# Side-chain swaps in a nanobody against a Rhizobium DUF2249 protein

The nanobody covers a largely helical face of this Rhizobium DUF2249 domain-containing protein, with exposed aromatic and aliphatic side chains bordered by acidic loop residues.

Target: MTVVEDHILKLDVREIPRVERHPRIFGMLNSLLPDYQLILTVDHDPVPLYYHLEMHYDGMFGWEYLSRGPEIWEVRIRRKKHEGCNCNCGGGH

Starting nanobody: QVQLVESGGGLVQAGGSLRLSCAASGFTSSLDVAAWYRQAPGKEREWVAAILLNDGRTRYADSVKGRFTISRDNAKNTVYLQMNSLKPEDTAVYYCNVLSLRDVLSRDHYWGQGTQVTVSA

Here is the predicted structure of the unmutated complex.
Amino acid sequence: MTVVEDHILKLDVREIPRVERHPRIFGMLNSLLPDYQLILTVDHDPVPLYYHLEMHYDGMFGWEYLSRGPEIWEVRIRRKKHEGCNCNCGGGH
Amino acid sequence: QVQLVESGGGLVQAGGSLRLSCAASGFTSSLDVAAWYRQAPGKEREWVAAILLNDGRTRYADSVKGRFTISRDNAKNTVYLQMNSLKPEDTAVYYCNVLSLRDVLSRDHYWGQGTQVTVSA
């Protein structure tokens, strides 16, 4: 089942026009299921995107550099799941 | 043209305090984030703290959490880094960085020249 196994989206923004980049990035990020990830390829360090996610998505996404340039930058942006939460405090929900 | 000038660095003994300032001028439109970074000799630049300029939300690196405070004075267009309980490991050149979030893939963001902080044992 390709849908069940397809947990990685890829986007190389070097191949698309600048005006299409923002909608494509956020369209893909907003569609990520927990534990799914977007691998973004760009030609520079996308520092503003990092801050946008940290400040406006309230820690929903993990950020990991896979390549740090100088010519090709790759970032893994993972939709976090809340499995790190211990919900056994007091034995109820 | 945006210009950033850092100041407030110096030599201080371990356990001491310094307040860094980043004065910004030349703004023509909204900037969204101000941040402090630092770079020690032979090391990569390290993020330290950030503040959202419109609502004051802050984030800190774990290595400085509880010791450093980033703040903003809107009347002066200035961002501060209050550094308390300084350690020799905090020795670095500190850089202010400001940027807009309008284009999340923009290369257009601004750095100051840096201010040296040296913490003696």
């Amino acid at each position: 089942m390709t849908v069940v196994e397809d947990h990685i989206l890829k986007l190389d923004v070097r191949e698309i026009p600048r005006v299409e980049r923002h909608p494509r990035i956020f369209g893909m990020l907003n569609s990520l299921l927990p534990d799914y990830q977007l691998i973004l390829t760009v030609d520079h360090d996308p520092v503003p995107l990092y801050y946008h996610l940290e400040m406006h998505y309230d820690g929903m996404f993990g950020w990991e550099y896979l390549s740090r340039g100088p010519e090709i930058w790759e970032v893994r942006i993972r939709r976090k799941k809340h499995e790190g939460c211990n919900c056994n405090c007091g034995g109820g929900h | 043209q945006v210009q950033l000038v850092e100041s407030g660095g110096g030599l201080v003994q371990a356990g001491g305090s310094l307040r860094l300032s980043c004065a910004a001028s030349g703004f023509t439109s909204s900037l969204d984030v101000a941040a402090w970074y630092r770079q020690a000799p032979g090391k990569e630049r390290e993020w330290v703290a950030a503040i959202l300029l419109n609502d004051g939300r802050t984030r800190y690196a774990d290595s400085v959490k509880g010791r450093f405070t980033i703040s903003r004075d809107n009347a002066k267009n200035t961002v501060y880094l209050q550094m308390n309980s300084l350690k020799p490991e905090d020795t670095a050149v500190y850089y202010c960085n400001v940027l807009s979030l309008r284009d999340v893939l923009s290369r257009d963001h601004y750095w100051g020249q840096g201010t040296q902080v040296t913490v003696s044992a």

Numbering is sequential along each chain, not by an antibody scheme. All structures and binding changes here are computed, not measured in the lab. Each variant is built on and compared with the best so far, the working design.

## S100→T/S106→I

Both CDR3 serines graze target P48, and S106 also brushes H44. The pair is predicted to be severely damaging. No reliable pose emerges. Beta-branched side chains may distort the loop, though either swap could be responsible.

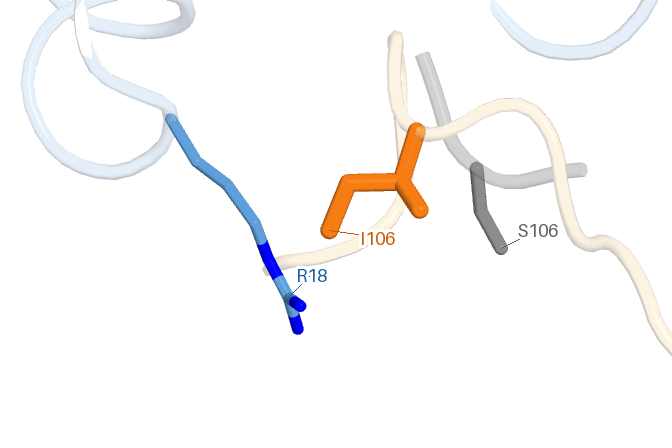
S106→I near target R18, with the old side chain gray, the new one orange and target residues blue. The close-ups each come from a single predicted structure, whose polar contacts are dashed; the description keeps to bonds found in a majority of the models.

## L52→R

CDR2's L52 rests against target M55. Arginine is predicted to be tolerated, with no real gain. It keeps that packing, hydrogen-bonds to the M55 backbone and reaches H56, while binder A35, Y37 and W47 gain packing on target Y51. Its long aliphatic stem probably substitutes for leucine. The working design keeps L52.

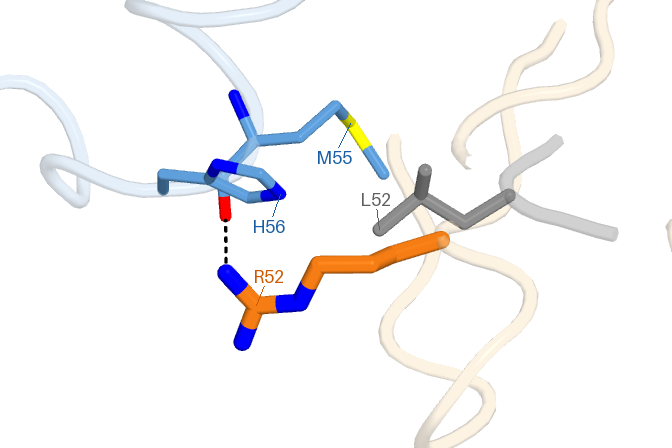
L52→R with target M55 and H56.

## S106→T

This time S106, lightly touching target H44 and P48, changes alone. The swap is predicted to be damaging, and the complex cannot be placed with confidence. Even an added methyl group may be too much here.

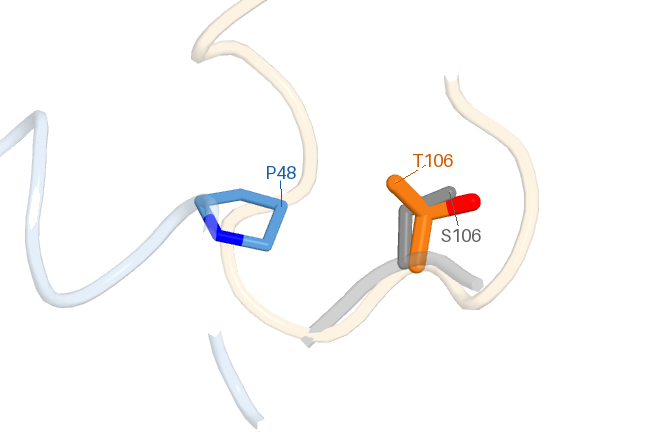
S106→T beside target P48.

## S100→D/L105→I

Binder S100 skims target P48, while L105 packs against V13, R21 and I25 and hydrogen-bonds through its backbone to H44. Together the swaps are predicted to be damaging. The pose is uncertain, but a new charge near proline or altered branching in a hydrophobic site could explain the loss.

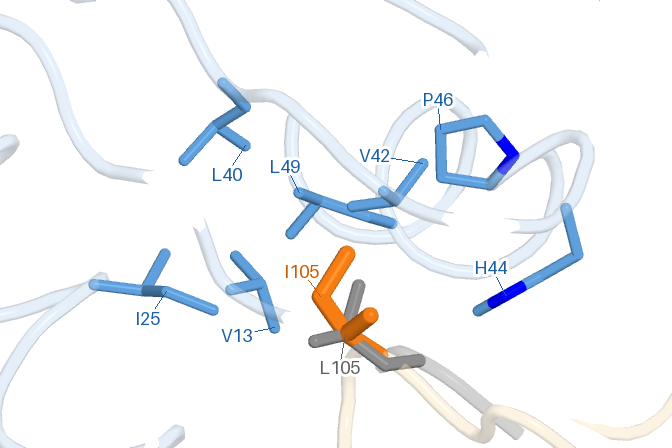
L105→I among target V13, I25, L40, V42, H44, P46 and L49.

## L101→N/V104→A

In CDR3, L101 lies on target P48 and H52. V104 nestles among H22, F26, L49 and H52, with a backbone-to-backbone hydrogen bond to L49. This variant is predicted to be damaging and yields no dependable pose. Both swaps remove hydrophobic surface, a plausible cause.

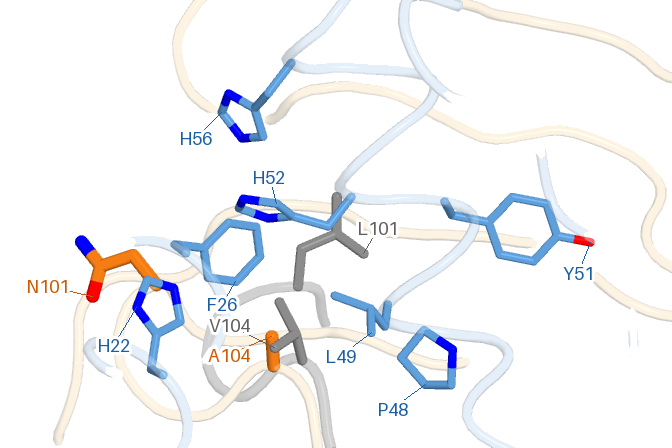
V104→A and L101→N with target H22, F26, P48, L49, Y51, H52 and H56.

## H109→Y

CDR3's H109 has no consistent contact with the target. Tyrosine is predicted to be neutral. Its ring covers target V47 and P48, and it hydrogen-bonds to the D45 backbone, but these perhaps peripheral contacts bring no benefit. Histidine stays.

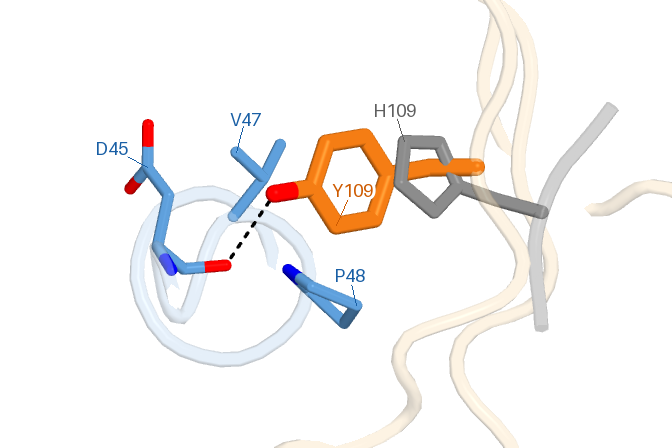
H109→Y with target D45, V47 and P48.

## L52→D/L101→Y

Binder L52 covers target M55, and L101 contacts P48 and H52. Replacing both is predicted to be damaging. Without a trustworthy pose, two suspects remain: a short carboxylate against methionine and a bulky ring in leucine's place.

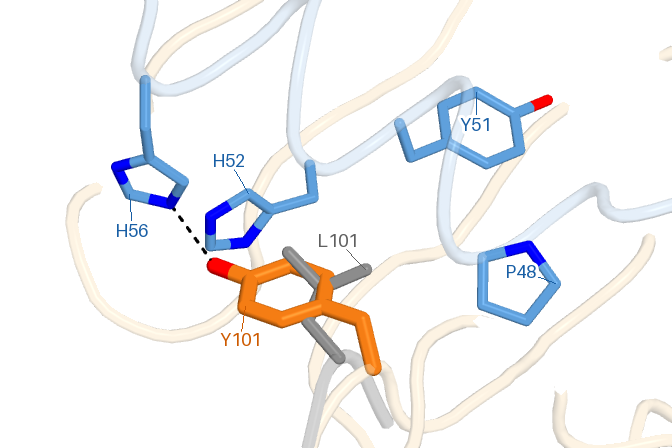
L101→Y with target P48, Y51, H52 and H56.

## L99→A

L99, in CDR3, packs on target P48 and Y51. Trimming it to alanine is predicted to be strongly advantageous, and this becomes the working design.

A99 retains only the Y51 contact. Binder A35 and Y37 now pack on that tyrosine, and framework E44 forms a salt bridge with target R68. Contacts from binder A50 to Y51 and from V104 to H22 disappear. Leucine probably crowded the tyrosine, and removing its bulk lets the nanobody settle around the ring.

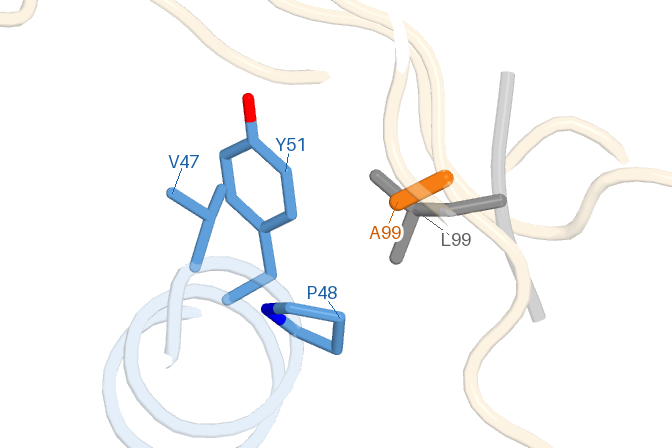
L99→A with target V47, P48 and Y51.

## I51→L/L101→F

CDR2's I51 only brushes target M55, while L101 sits on P48. The combination is predicted to be highly damaging, with no convincing pose. Phenylalanine may fit poorly, or the swap at 51 may disturb CDR2.

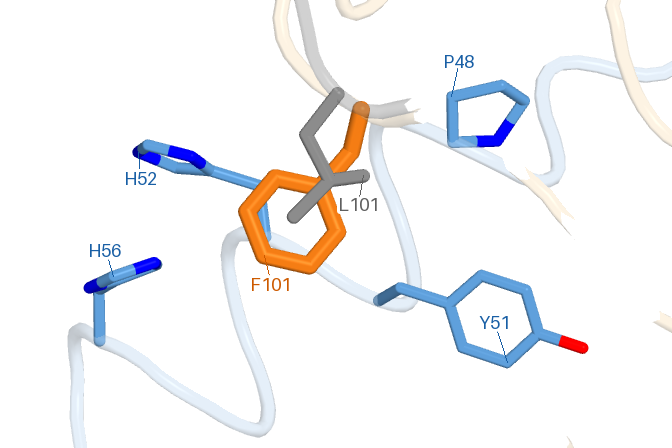
L101→F with target P48, Y51, H52 and H56.

## N97→T

At the base of CDR3, N97 both hydrogen-bonds to and packs against target Y51. Threonine is predicted to be severely damaging.

It hardly reaches the tyrosine. Binder V104 regains target H22, but the E44 salt bridge to target R68 goes, as does packing of binder W47 on E54 and R59 on D58. Asparagine's longer amide likely holds Y51 in a way that positions the wider interface.

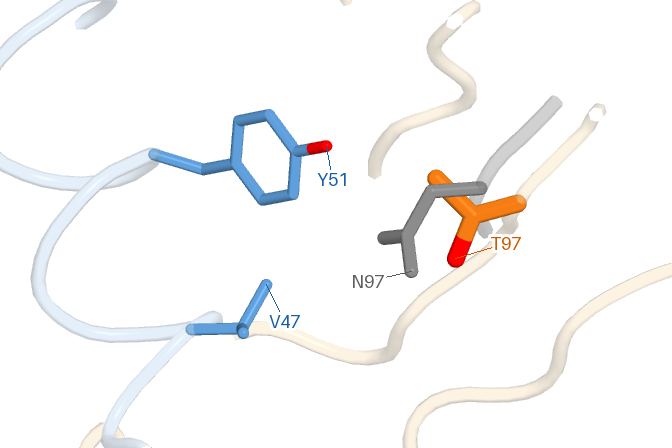
N97→T with target V47 and Y51.

## S106→Q

In the working design, binder S106 makes a backbone hydrogen bond to target H44. Glutamine is predicted to be damaging. The bond is lost, leaving glancing contact with H44 and P48, which suggests that the larger side chain shifts the loop.

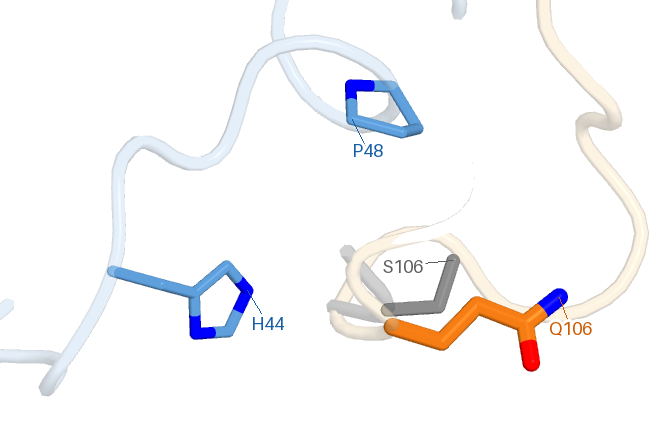
S106→Q with target H44 and P48.

## S106→Y

The same serine, bonded through its backbone to target H44, now becomes aromatic. This swap is predicted to be damaging too. Tyrosine packs on target R18 but gives up the H44 bond. Binder R107 gains a hydrogen bond to the target's D43 backbone, while H109 loses one to D45. Again, extra bulk seems to displace CDR3.

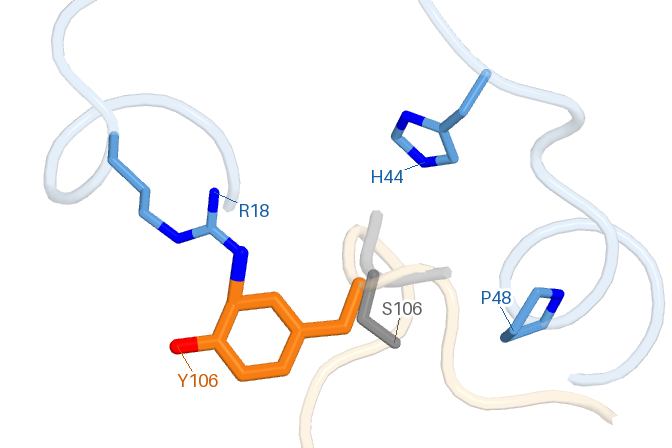
S106→Y with target R18, H44 and P48.

## R59→E/S106→L

CDR2's R59 forms salt bridges with target E54 and D58, packs on both and on M55, and hydrogen-bonds to the E54 backbone. S106 has its backbone bond to target H44. The double swap is predicted to be very damaging, and no pose is credible. Glutamate would face like charges, but enlarging S106 is already unfavorable, so the blame cannot be divided.

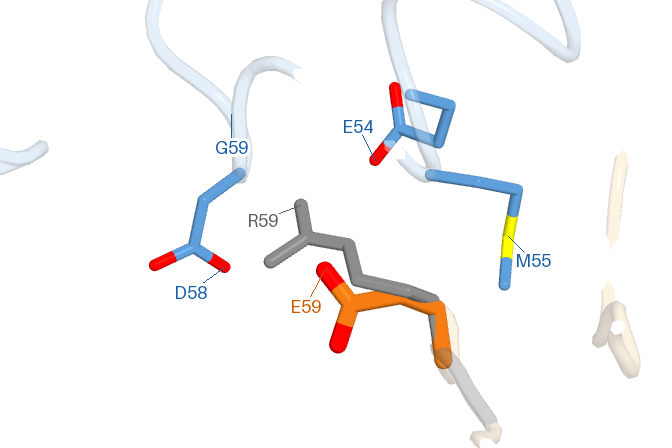
R59→E, laid onto the earlier design's pose, with target E54, M55, D58 and G59.

## L52→R/R57→K

In CDR2, L52 packs on target M55, whereas R57 now just skirts M55 and H56. The pair is predicted to be advantageous, and both swaps enter the working design.

R52 maintains the M55 packing. K57 packs there too, hydrogen-bonds to its backbone and forms a salt bridge with target D58, as binder R59 trades its D58 salt bridge for a hydrogen bond to that residue's backbone. Binder V33 gains target M55 and L101 gains Y51, while W47 leaves E54.

Long cationic side chains plausibly suit a methionine flanked by acids. L52→R alone made no difference, but that was before L99→A, so lysine cannot take sole credit.

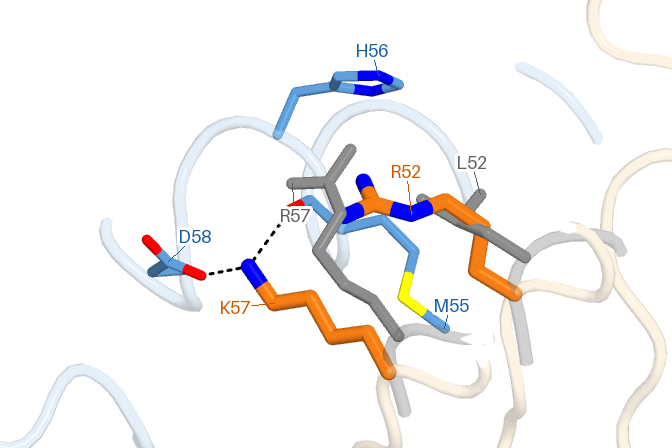
R57→K and L52→R with target M55, H56 and D58.

## S30→G/H109→Y

CDR1's S30 makes no lasting target contact, and H109 now lies against target V47 and P48. The swaps are predicted to be tolerated, leaving things about level, and neither is kept. G30 stays out of contact. Y109 adds packing on target D45 and a hydrogen bond to its backbone, while binder L101 loses target H52. As before, extra contacts at this edge seem to matter little.

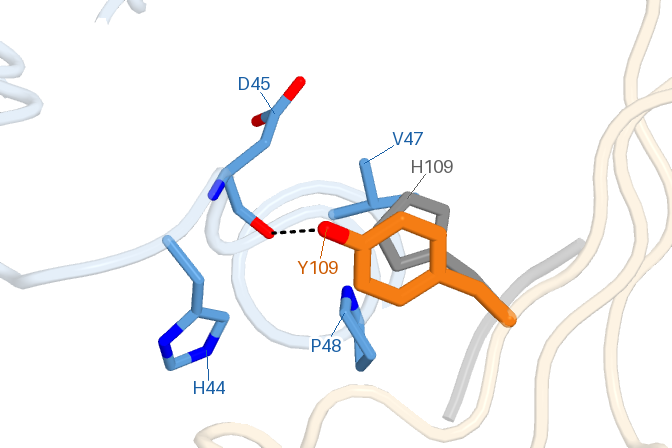
H109→Y with target H44, D45, V47 and P48.

## I51→T/L101→F

Binder I51 grazes target M55, and L101 spans P48, Y51 and H52. This pairing is predicted to be severely damaging.

T51 still only skims M55, while F101 keeps leucine's partners and adds H56. Binder L105 gains target V13, but R59 loses its bond to the D58 backbone and H109 leaves P48. These contacts do not explain so large a drop. Phenylalanine features in both variants that alter I51, so neither position is isolated.

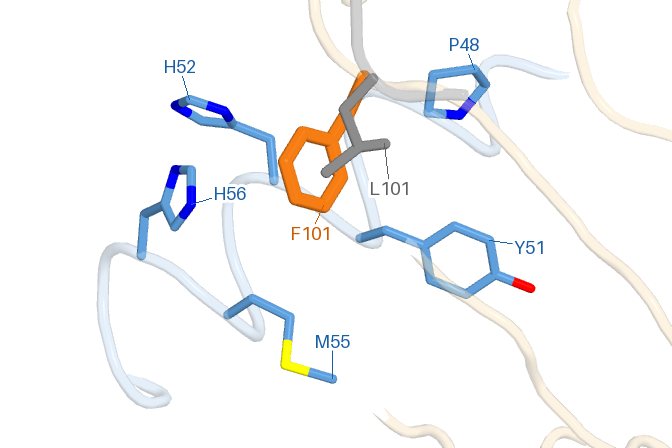
L101→F with target P48, Y51, H52, M55 and H56.

## What the predictions favor

The best design carries L52→R/R57→K/L99→A. It has a confidently modelled interface and is predicted to bind far better than the start.

Final nanobody: QVQLVESGGGLVQAGGSLRLSCAASGFTSSLDVAAWYRQAPGKEREWVAAIRLNDGKTRYADSVKGRFTISRDNAKNTVYLQMNSLKPEDTAVYYCNVASLRDVLSRDHYWGQGTQVTVSA

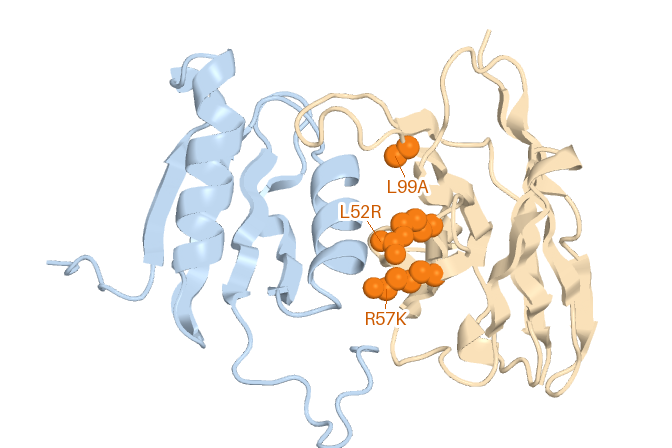
The final complex, with the target pale blue, the binder pale orange and the side chains changed from the start as orange spheres.

Around target Y51, the predictions favor room and a polar partner: small alanine at binder 99 and hydrogen-bonding asparagine at 97, supported by V33, A35 and Y37. Near target E54, M55 and D58, they favor long, positive side chains at binder 52, 57 and 59.

In CDR3, aliphatic L101, V104 and L105 cover the target's P48, F26 and I25 region, and R107 pairs with D43. The three aliphatic residues look worth keeping, though each was changed only alongside another swap. Serine is preferred at 106, while 109 accepts histidine or tyrosine.

The predictions argue against bulk at binder 99 or 106 and threonine at 97, and more tentatively against acids at 52 or 59 and aromatic rings at 101.